The target is a bacterial helix-turn-helix domain protein. The site ran across two of its helices and the neighbouring loops, where polar side chains lay beside an exposed phenylalanine and leucine.

Target sequence: MAKAPENFAETVKEVRQQLGLSQEELAHELGVSFSTINRWENSKTVPFKLARRQFEAFCERMKKQGKLA

The starting design, a 78-residue minibinder: PPLTRSERLSRLVRALTNAPIPADEAESIIERYGPRLAEDEGADRLLEELSRLAEEAEEEGWSEEETRRRFEAALAAN

Co-folded model of the target and the binder:
């Protein structure tokens, strides 16, 4: 619903803040480098499709665990 | 045990995620090399090398173009 409007960077930052994680902690949870998370949060572009799906799958897991609205 | 097809594809995706490569170029690499790597039971060493290239790109400050070229060279050599 709200996903289309924005930039992916804002979504990543909001998710991380809701979970109470640092960029390094989120990187660890996702299995990517800290630099990747930093680029995502400071970039206005969306990562390639499979990388975005990986992030979205993580978000779905957190929603099912009640950690993310 | 050796990696499965899906694990090999996941390793390629992770290496590209961690490398400073533009999204459209990363997608092009996946389309061109992904199926072959997924089916290549001997690709473990190459996938490890791609992970090291991603780390080196960060450490050495490679441009996006340089990083893409290094990834493609490693992929073409195998």
């Amino acid at each position: 619903m709200a996903k289309a409007p924005e930039n992916f960077a804002e979504t990543v930052k909001e998710v991380r803040q809701q979970l109470g994680l640092s960029q390094e902690e989120l990187a660890h949870e996702l299995g990517v480098s800290f630099s990747t998370i930093n680029r995502w949060e400071n970039s206005k572009t969306v990562p390639f499709k499979l990388a975005r799906r990986q992030f979205e799958a993580f978000c779905e897991r957190m929603k099912k665990q009640g950690k993310l609205a | 045990p050796p990696l499965t097809r899906s694990e090999r594809l996941s390793r390629l995706v992770r290496a590209l995620t961690n490398a400073p490569i533009p999204a459209d170029e990363a997608e092009s690499i996946i389309e061109r090399y992904g199926p072959r790597l997924a089916e290549d039971e001997g690709a473990d060493r190459l996938l490890e090398e791609l992970s090291r290239l991603a780390e080196e790109a960060e450490e050495e400050g490679w441009s996006e173009e340089e990083t893409r070229r290094r990834f493609e060279a490693a992929l073409a050599a195998n």

The binder gathered V13 and L16 from its first helix, and A23, A26, E27 and I30 from its second, around the target's F48. Its T17, N18 and E58 reached the stretch of target from V32 to W40. All structures and binding effects here are computed estimates that experiments would have to confirm.

The first variant was E27Y. The binder's glutamate lay against the target's F48 and hydrogen-bonded to the backbone of K49. With this swap, predicted binding went down, and the binder could not be placed reliably. A bulky ring may have been a poor substitute for a carboxylate beside that backbone.

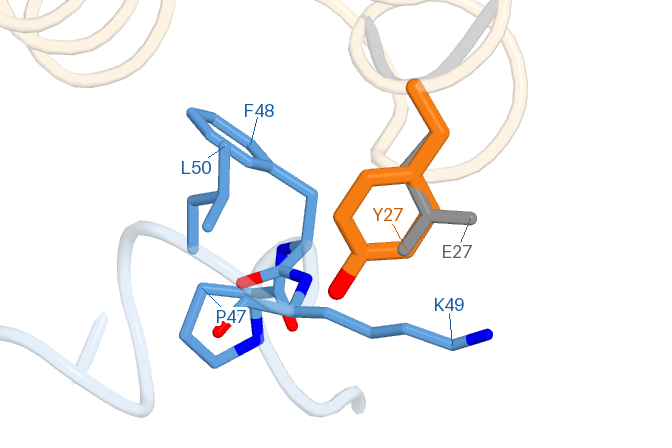
E27Y overlaid on the earlier pose near target P47, F48, K49 and L50, with the old side chain gray, the new one orange and target residues blue. Dashes in these pictures mark polar contacts in a single prediction; the text goes by what most predictions agree on, which may be fewer bonds.

A38V changed an alanine in the binder's second helix that had no lasting contact with the target. With it in place, the binder was predicted to bind better, and this became the best design so far. The valine stayed clear of the target too, so contacts do not explain the gain, though firmer packing within the binder is possible.

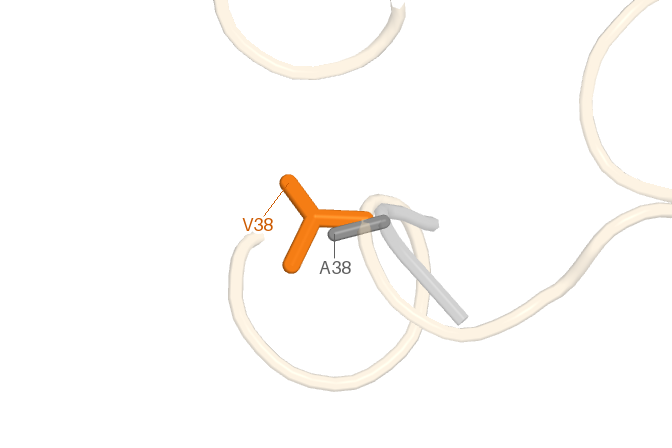
A38V, with no target residue near enough to be drawn.

V13A, L16F and A23R came together. All three original residues touched the target's F48, and V13 also met L50. Against the best design so far, the variant was at a large predicted disadvantage, with no dependable bound structure. Shrinking one wall of the pocket while adding bulk and charge to others probably spoiled the fit, but the swaps cannot be judged separately.

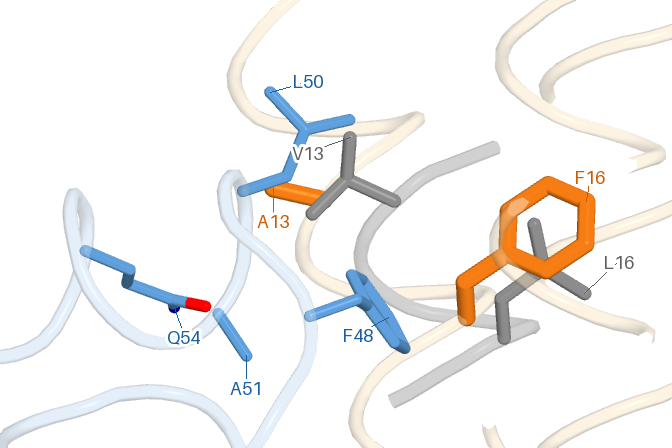
V13A and L16F beside target F48, L50, A51 and Q54.

L16V alone shortened the binder leucine that rested on the target's F48. The computed outcome was a loss in binding, and the arrangement of the complex became uncertain. Valine is just as nonpolar, but it may not have reached the ring, and its branching near the backbone suits a helix less well.

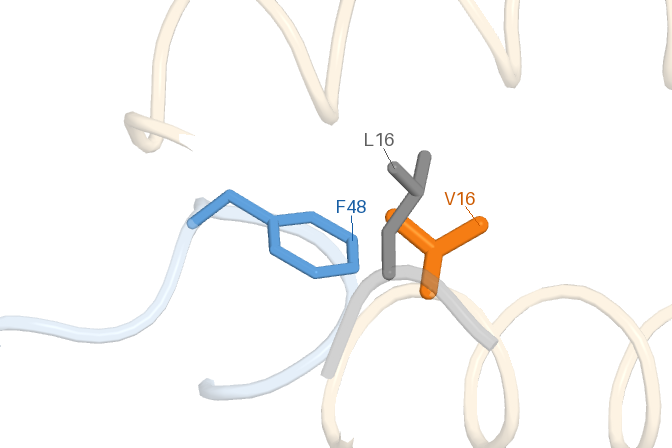
L16V beside target F48.

A26G removed the methyl group with which the binder's A26 met the target's F48. The complex was expected to be less stable, and no convincing placement emerged. Glycine probably left a small cavity by the ring and may also have loosened the second helix.

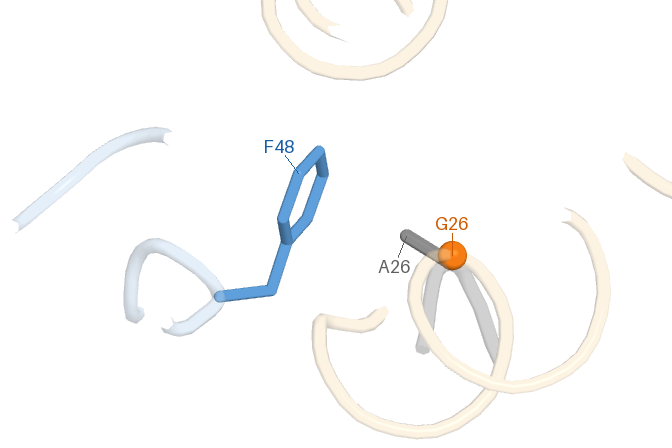
A26G beside target F48.

The next variant combined P20R, A26M and E27W. The binder's loop proline only grazed the target's R39, A26 touched F48, and E27 lay along F48 and K49, bonding to the latter's backbone. Predicted binding fell steeply, leaving no trustworthy model of the complex. Crowding around F48, loss of the carboxylate and a positive charge near R39 could each have contributed.

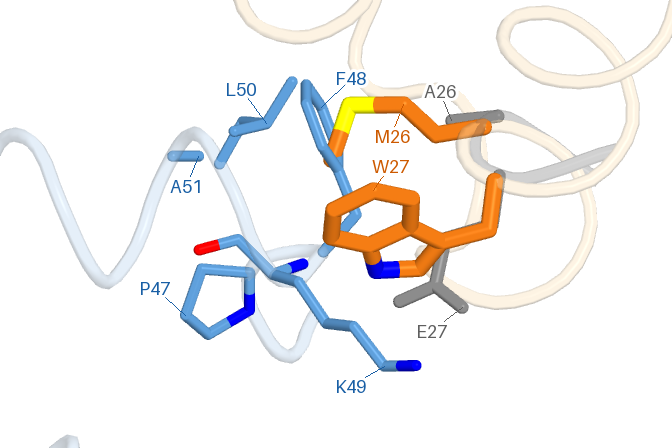
E27W and A26M overlaid on the earlier pose near target F48, K49 and L50.

R14L, T17V and A23F were tried as a set. The binder's R14 touched the target's G31 and A23 touched F48, while T17 now sat against V32 and W40, its backbone hydrogen-bonded to T36. This variant was predicted to bind far worse and could not be positioned with confidence. A phenylalanine may not have fitted where an alanine had been, though the two lost polar side chains are also suspects.

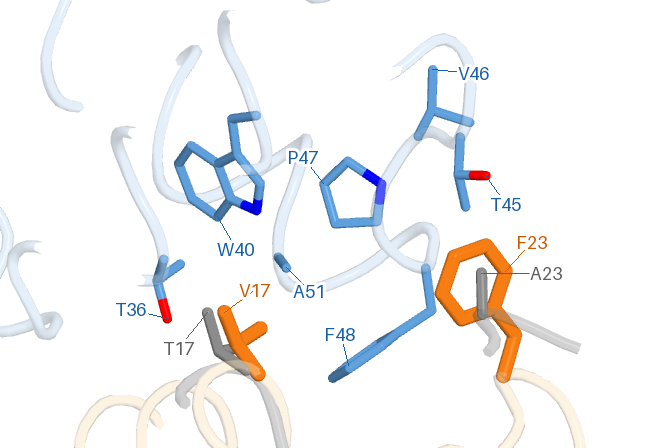
T17V and A23F near target T36, W40, V46 and F48.

T17R, A26V and E27F altered both parts of the interface: the binder threonine by the target's V32, T36 and W40, and two of the binder residues flanking F48. The computed comparison strongly favored the best design so far, and the variant's binding mode was unresolved. Every swap added bulk, so overcrowding is a reasonable guess, without singling one out.

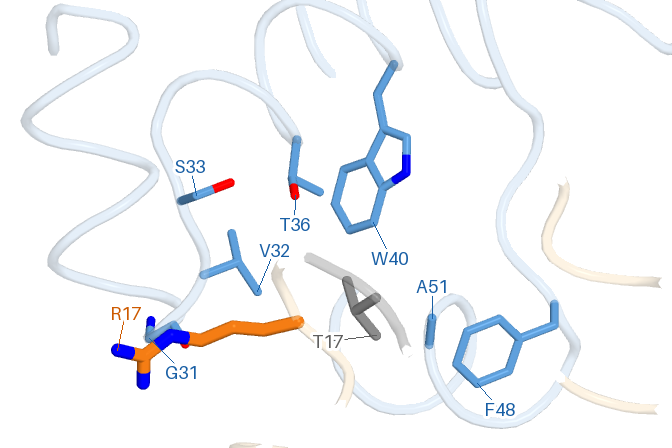
T17R overlaid on the earlier pose near target V32, S33, T36 and W40.

N18D exchanged an amide for a carboxylate at the end of the binder's first helix. The asparagine touched the target's V32 and S33, with hydrogen bonds to the backbone of S33 and the side chains of S33 and T36. The predicted outcome was an improvement, and the swap was carried forward with A38V. Aspartate kept the same contacts. Its charge probably made it a better acceptor for those backbone and hydroxyl donors, and the target's nearby R39 may have helped.

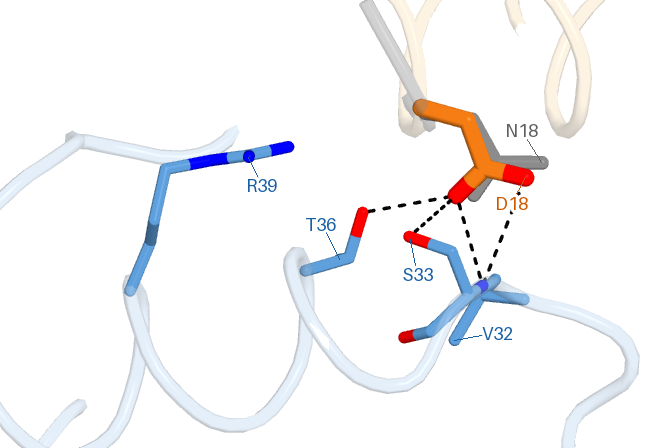
N18D beside target V32, S33, T36 and R39.

A23V enlarged the binder alanine bordering the target's F48. With this swap added, the modelled complex was less stable. Valine still touched F48, but the binder's T17 lost its contact with the target's T36, backbone hydrogen bond included. In this setting the extra bulk seems to have nudged the binder at some cost elsewhere.

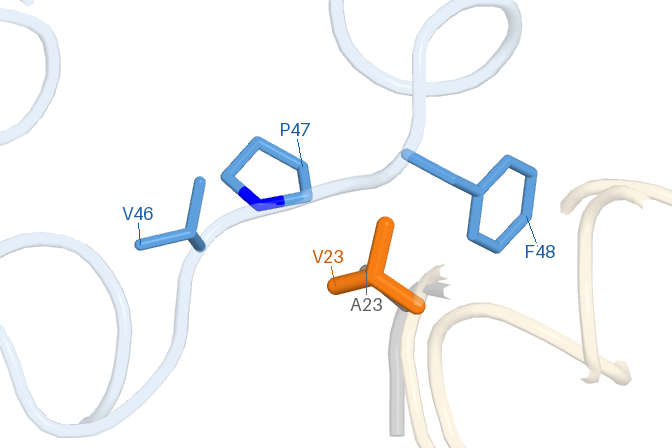
A23V beside target V46, P47 and F48.

A26V, E27D and E58R followed. The binder's A26 and E27 flanked the target's F48, with E27 also holding K49, and E58 in the third helix hydrogen-bonded to S35. Predicted binding dropped sharply, and no reliable complex was found. Valine may have crowded the ring, or arginine may have been repelled by the target's R39; the result says little about the aspartate itself.

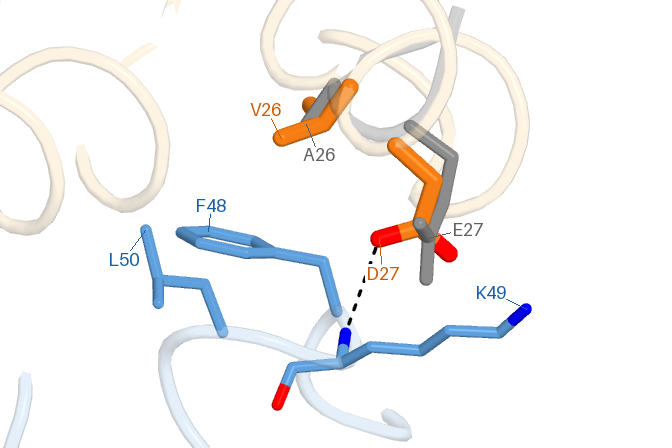
E27D and A26V beside target F48, K49 and L50.

D18T, E27V and E58S replaced three binder carboxylates, which bonded respectively to the target's S33 and T36, the K49 backbone, and S35. The resulting binder was expected to bind much more weakly, and its position remained in doubt. Removing so much negative charge from a site carrying R39 and K49 is a plausible cause, although no one swap can be blamed.

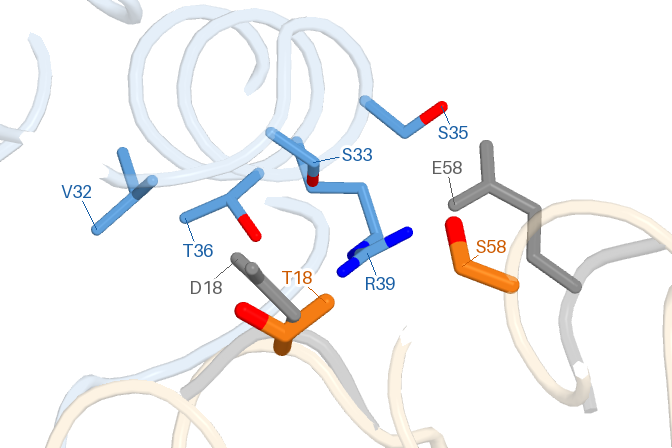
D18T and E58S overlaid on the earlier pose near target S33, S35, T36 and R39.

E27L on its own made a nonpolar residue of the binder glutamate that met the target's F48 and K49. The best design so far came out well ahead in predicted binding, and the variant found no settled position. Leucine could in principle cover the ring, but its side chain cannot accept a hydrogen bond from the K49 backbone, which suggests that nonpolar contact was not enough here.

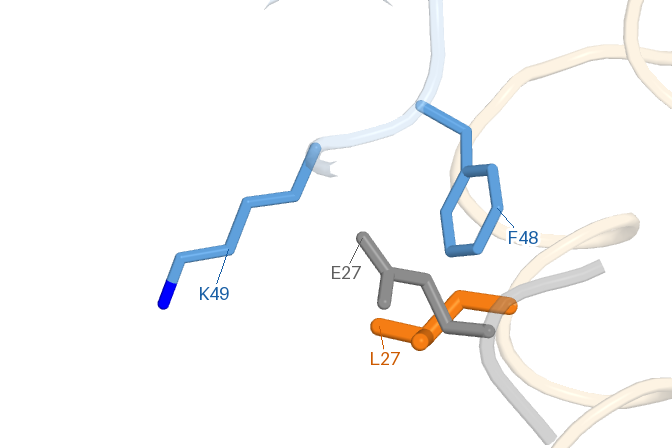
E27L beside target F48 and K49.

L9E, E27K and I30V made up another set. The binder's L9 just brushed the target's L50, E27 engaged F48 and K49, and I30 covered F48 and L50. The computed outcome was a heavy loss, without a credible bound structure. A lysine facing K49, a charge near L50 and a smaller hydrophobic contact were all possible liabilities.

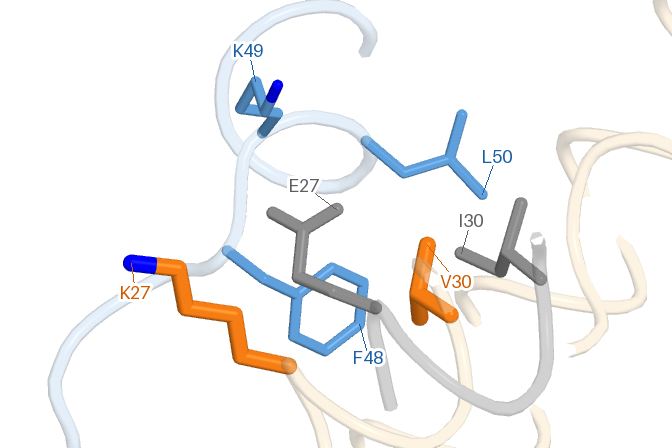
E27K and I30V beside target F48, K49 and L50.

A26G was tried again, now with D18 present, once more taking away the binder methyl next to the target's F48. The complex was again predicted to be less stable. This time the structure could be read: glycine hardly reached F48, and the binder's V13 lost touch with the ring as well. The alanine apparently helped to seat the whole pocket.

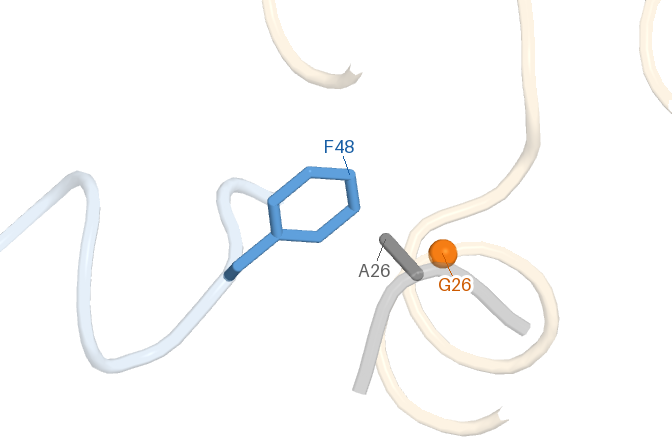
A26G next to target F48.

E27Q kept the length of the binder glutamate that lay along the target's F48 and K49, but removed its charge. Predicted binding declined. Glutamine still touched F48 and bonded to the backbones of both K49 and L50, though it no longer rested against K49, and the binder's R14 and T17 picked up contact with the target's V32. Since hydrogen bonding survived, the negative charge itself probably mattered.

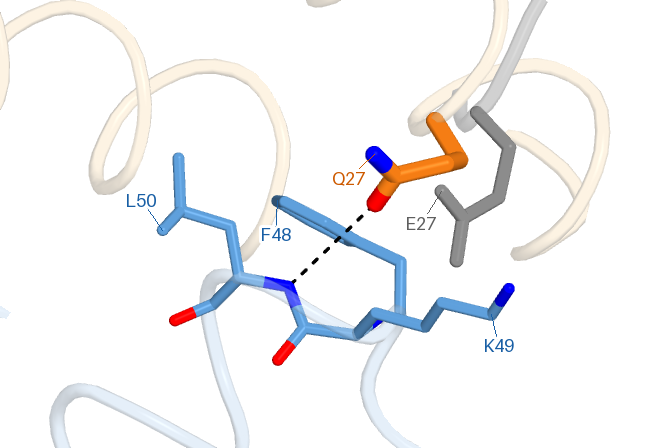
E27Q beside target F48, K49 and L50.

A23V, E27D and I30M reworked the face of the binder's second helix. All three old residues touched the target's F48, E27 also held K49, and I30 met L50. With these swaps the binder was predicted to bind far better, and it became the best design so far. V23 reached the target's V46 as well as F48, D27 kept the glutamate's contacts and backbone bond, and M30 covered F48 and L50. The binder's R14 and T17 gained contact with the target's V32, while D18 lost it and T17 let go of T36.

A23V had been unfavorable alone, and E27D had appeared in a much poorer variant, so the context evidently mattered. A shorter acid and a flexible methionine may have let the helix settle so as to accommodate the valine, but no single swap can take the credit.

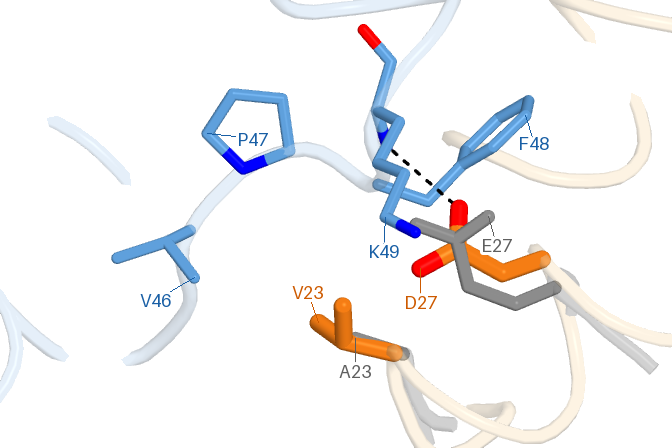
E27D and A23V beside target V46, P47, F48 and K49.

E31K reversed the charge of a binder residue that only skimmed the target's K49. In predicted binding it was essentially a tie with the best design so far, and the swap was not kept. The lysine made no persistent target contact, so this position probably lay too far out for its charge to count.

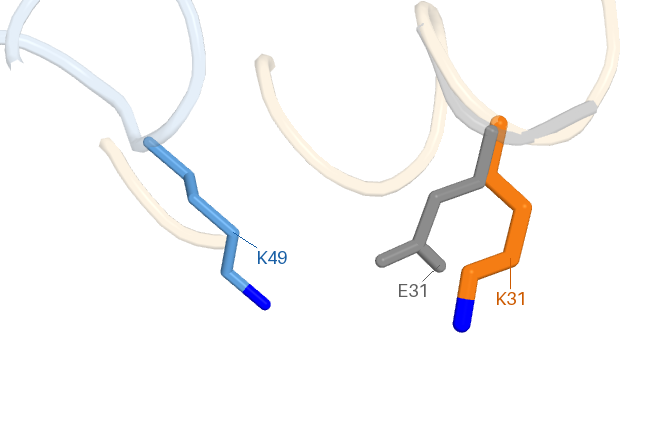
E31K near target K49.

L16S put a small polar residue in place of the binder leucine against the target's F48. The predicted outcome was a large loss, and the binder could no longer be placed with any assurance. Serine gave up more nonpolar surface than valine had and fared worse, consistent with a need for leucine's reach and hydrophobic bulk.

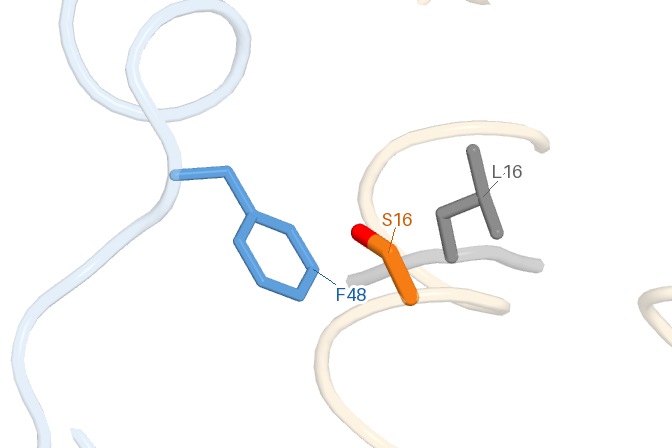
L16S beside target F48.

The best design overall carried N18D, A23V, E27D, I30M and A38V. It had a confidently modelled interface and was predicted to bind far better than the start.

Its sequence: PPLTRSERLSRLVRALTDAPIPVDEADSIMERYGPRLVEDEGADRLLEELSRLAEEAEEEGWSEEETRRRFEAALAAN

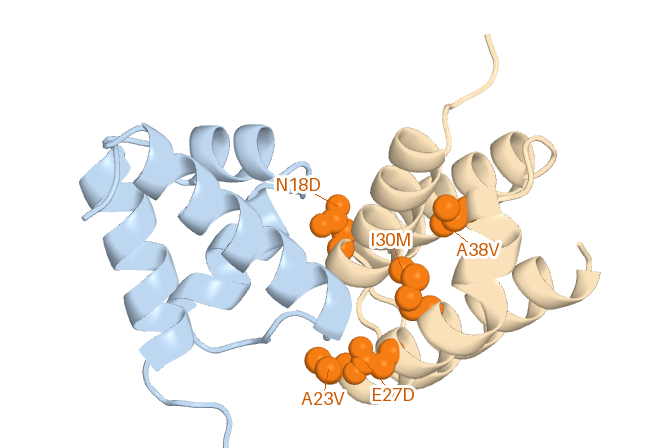
The whole final complex, with the target pale blue, the binder pale orange and side chains that differ from the start as orange spheres.

For this target, the predictions favor a closely fitted nonpolar pocket around F48 that extends to V46 and L50. In the binder, that meant leucine at 16 and alanine at 26, both of which suffered when trimmed, alongside V13. V23 and M30 completed the pocket, but were favored only as a set with D27. The binder's R14 and T17 covered the target's G31, V32 and W40, and were never tested singly. Away from the interface, valine was preferred to alanine at binder position 38.

Around the pocket, the predictions favor acidic binder residues: aspartate at 18 for the target's S33 and T36, and a carboxylate at 27 for the K49 backbone. The binder's E58 bonded to the target's S35 and formed a salt bridge with R39, though it too was changed only in combination. The predictions argue against aromatic, aliphatic or neutral amide replacements at 27, smaller residues at 16 or 26, and combinations that add large side chains around F48 or strip away those acids.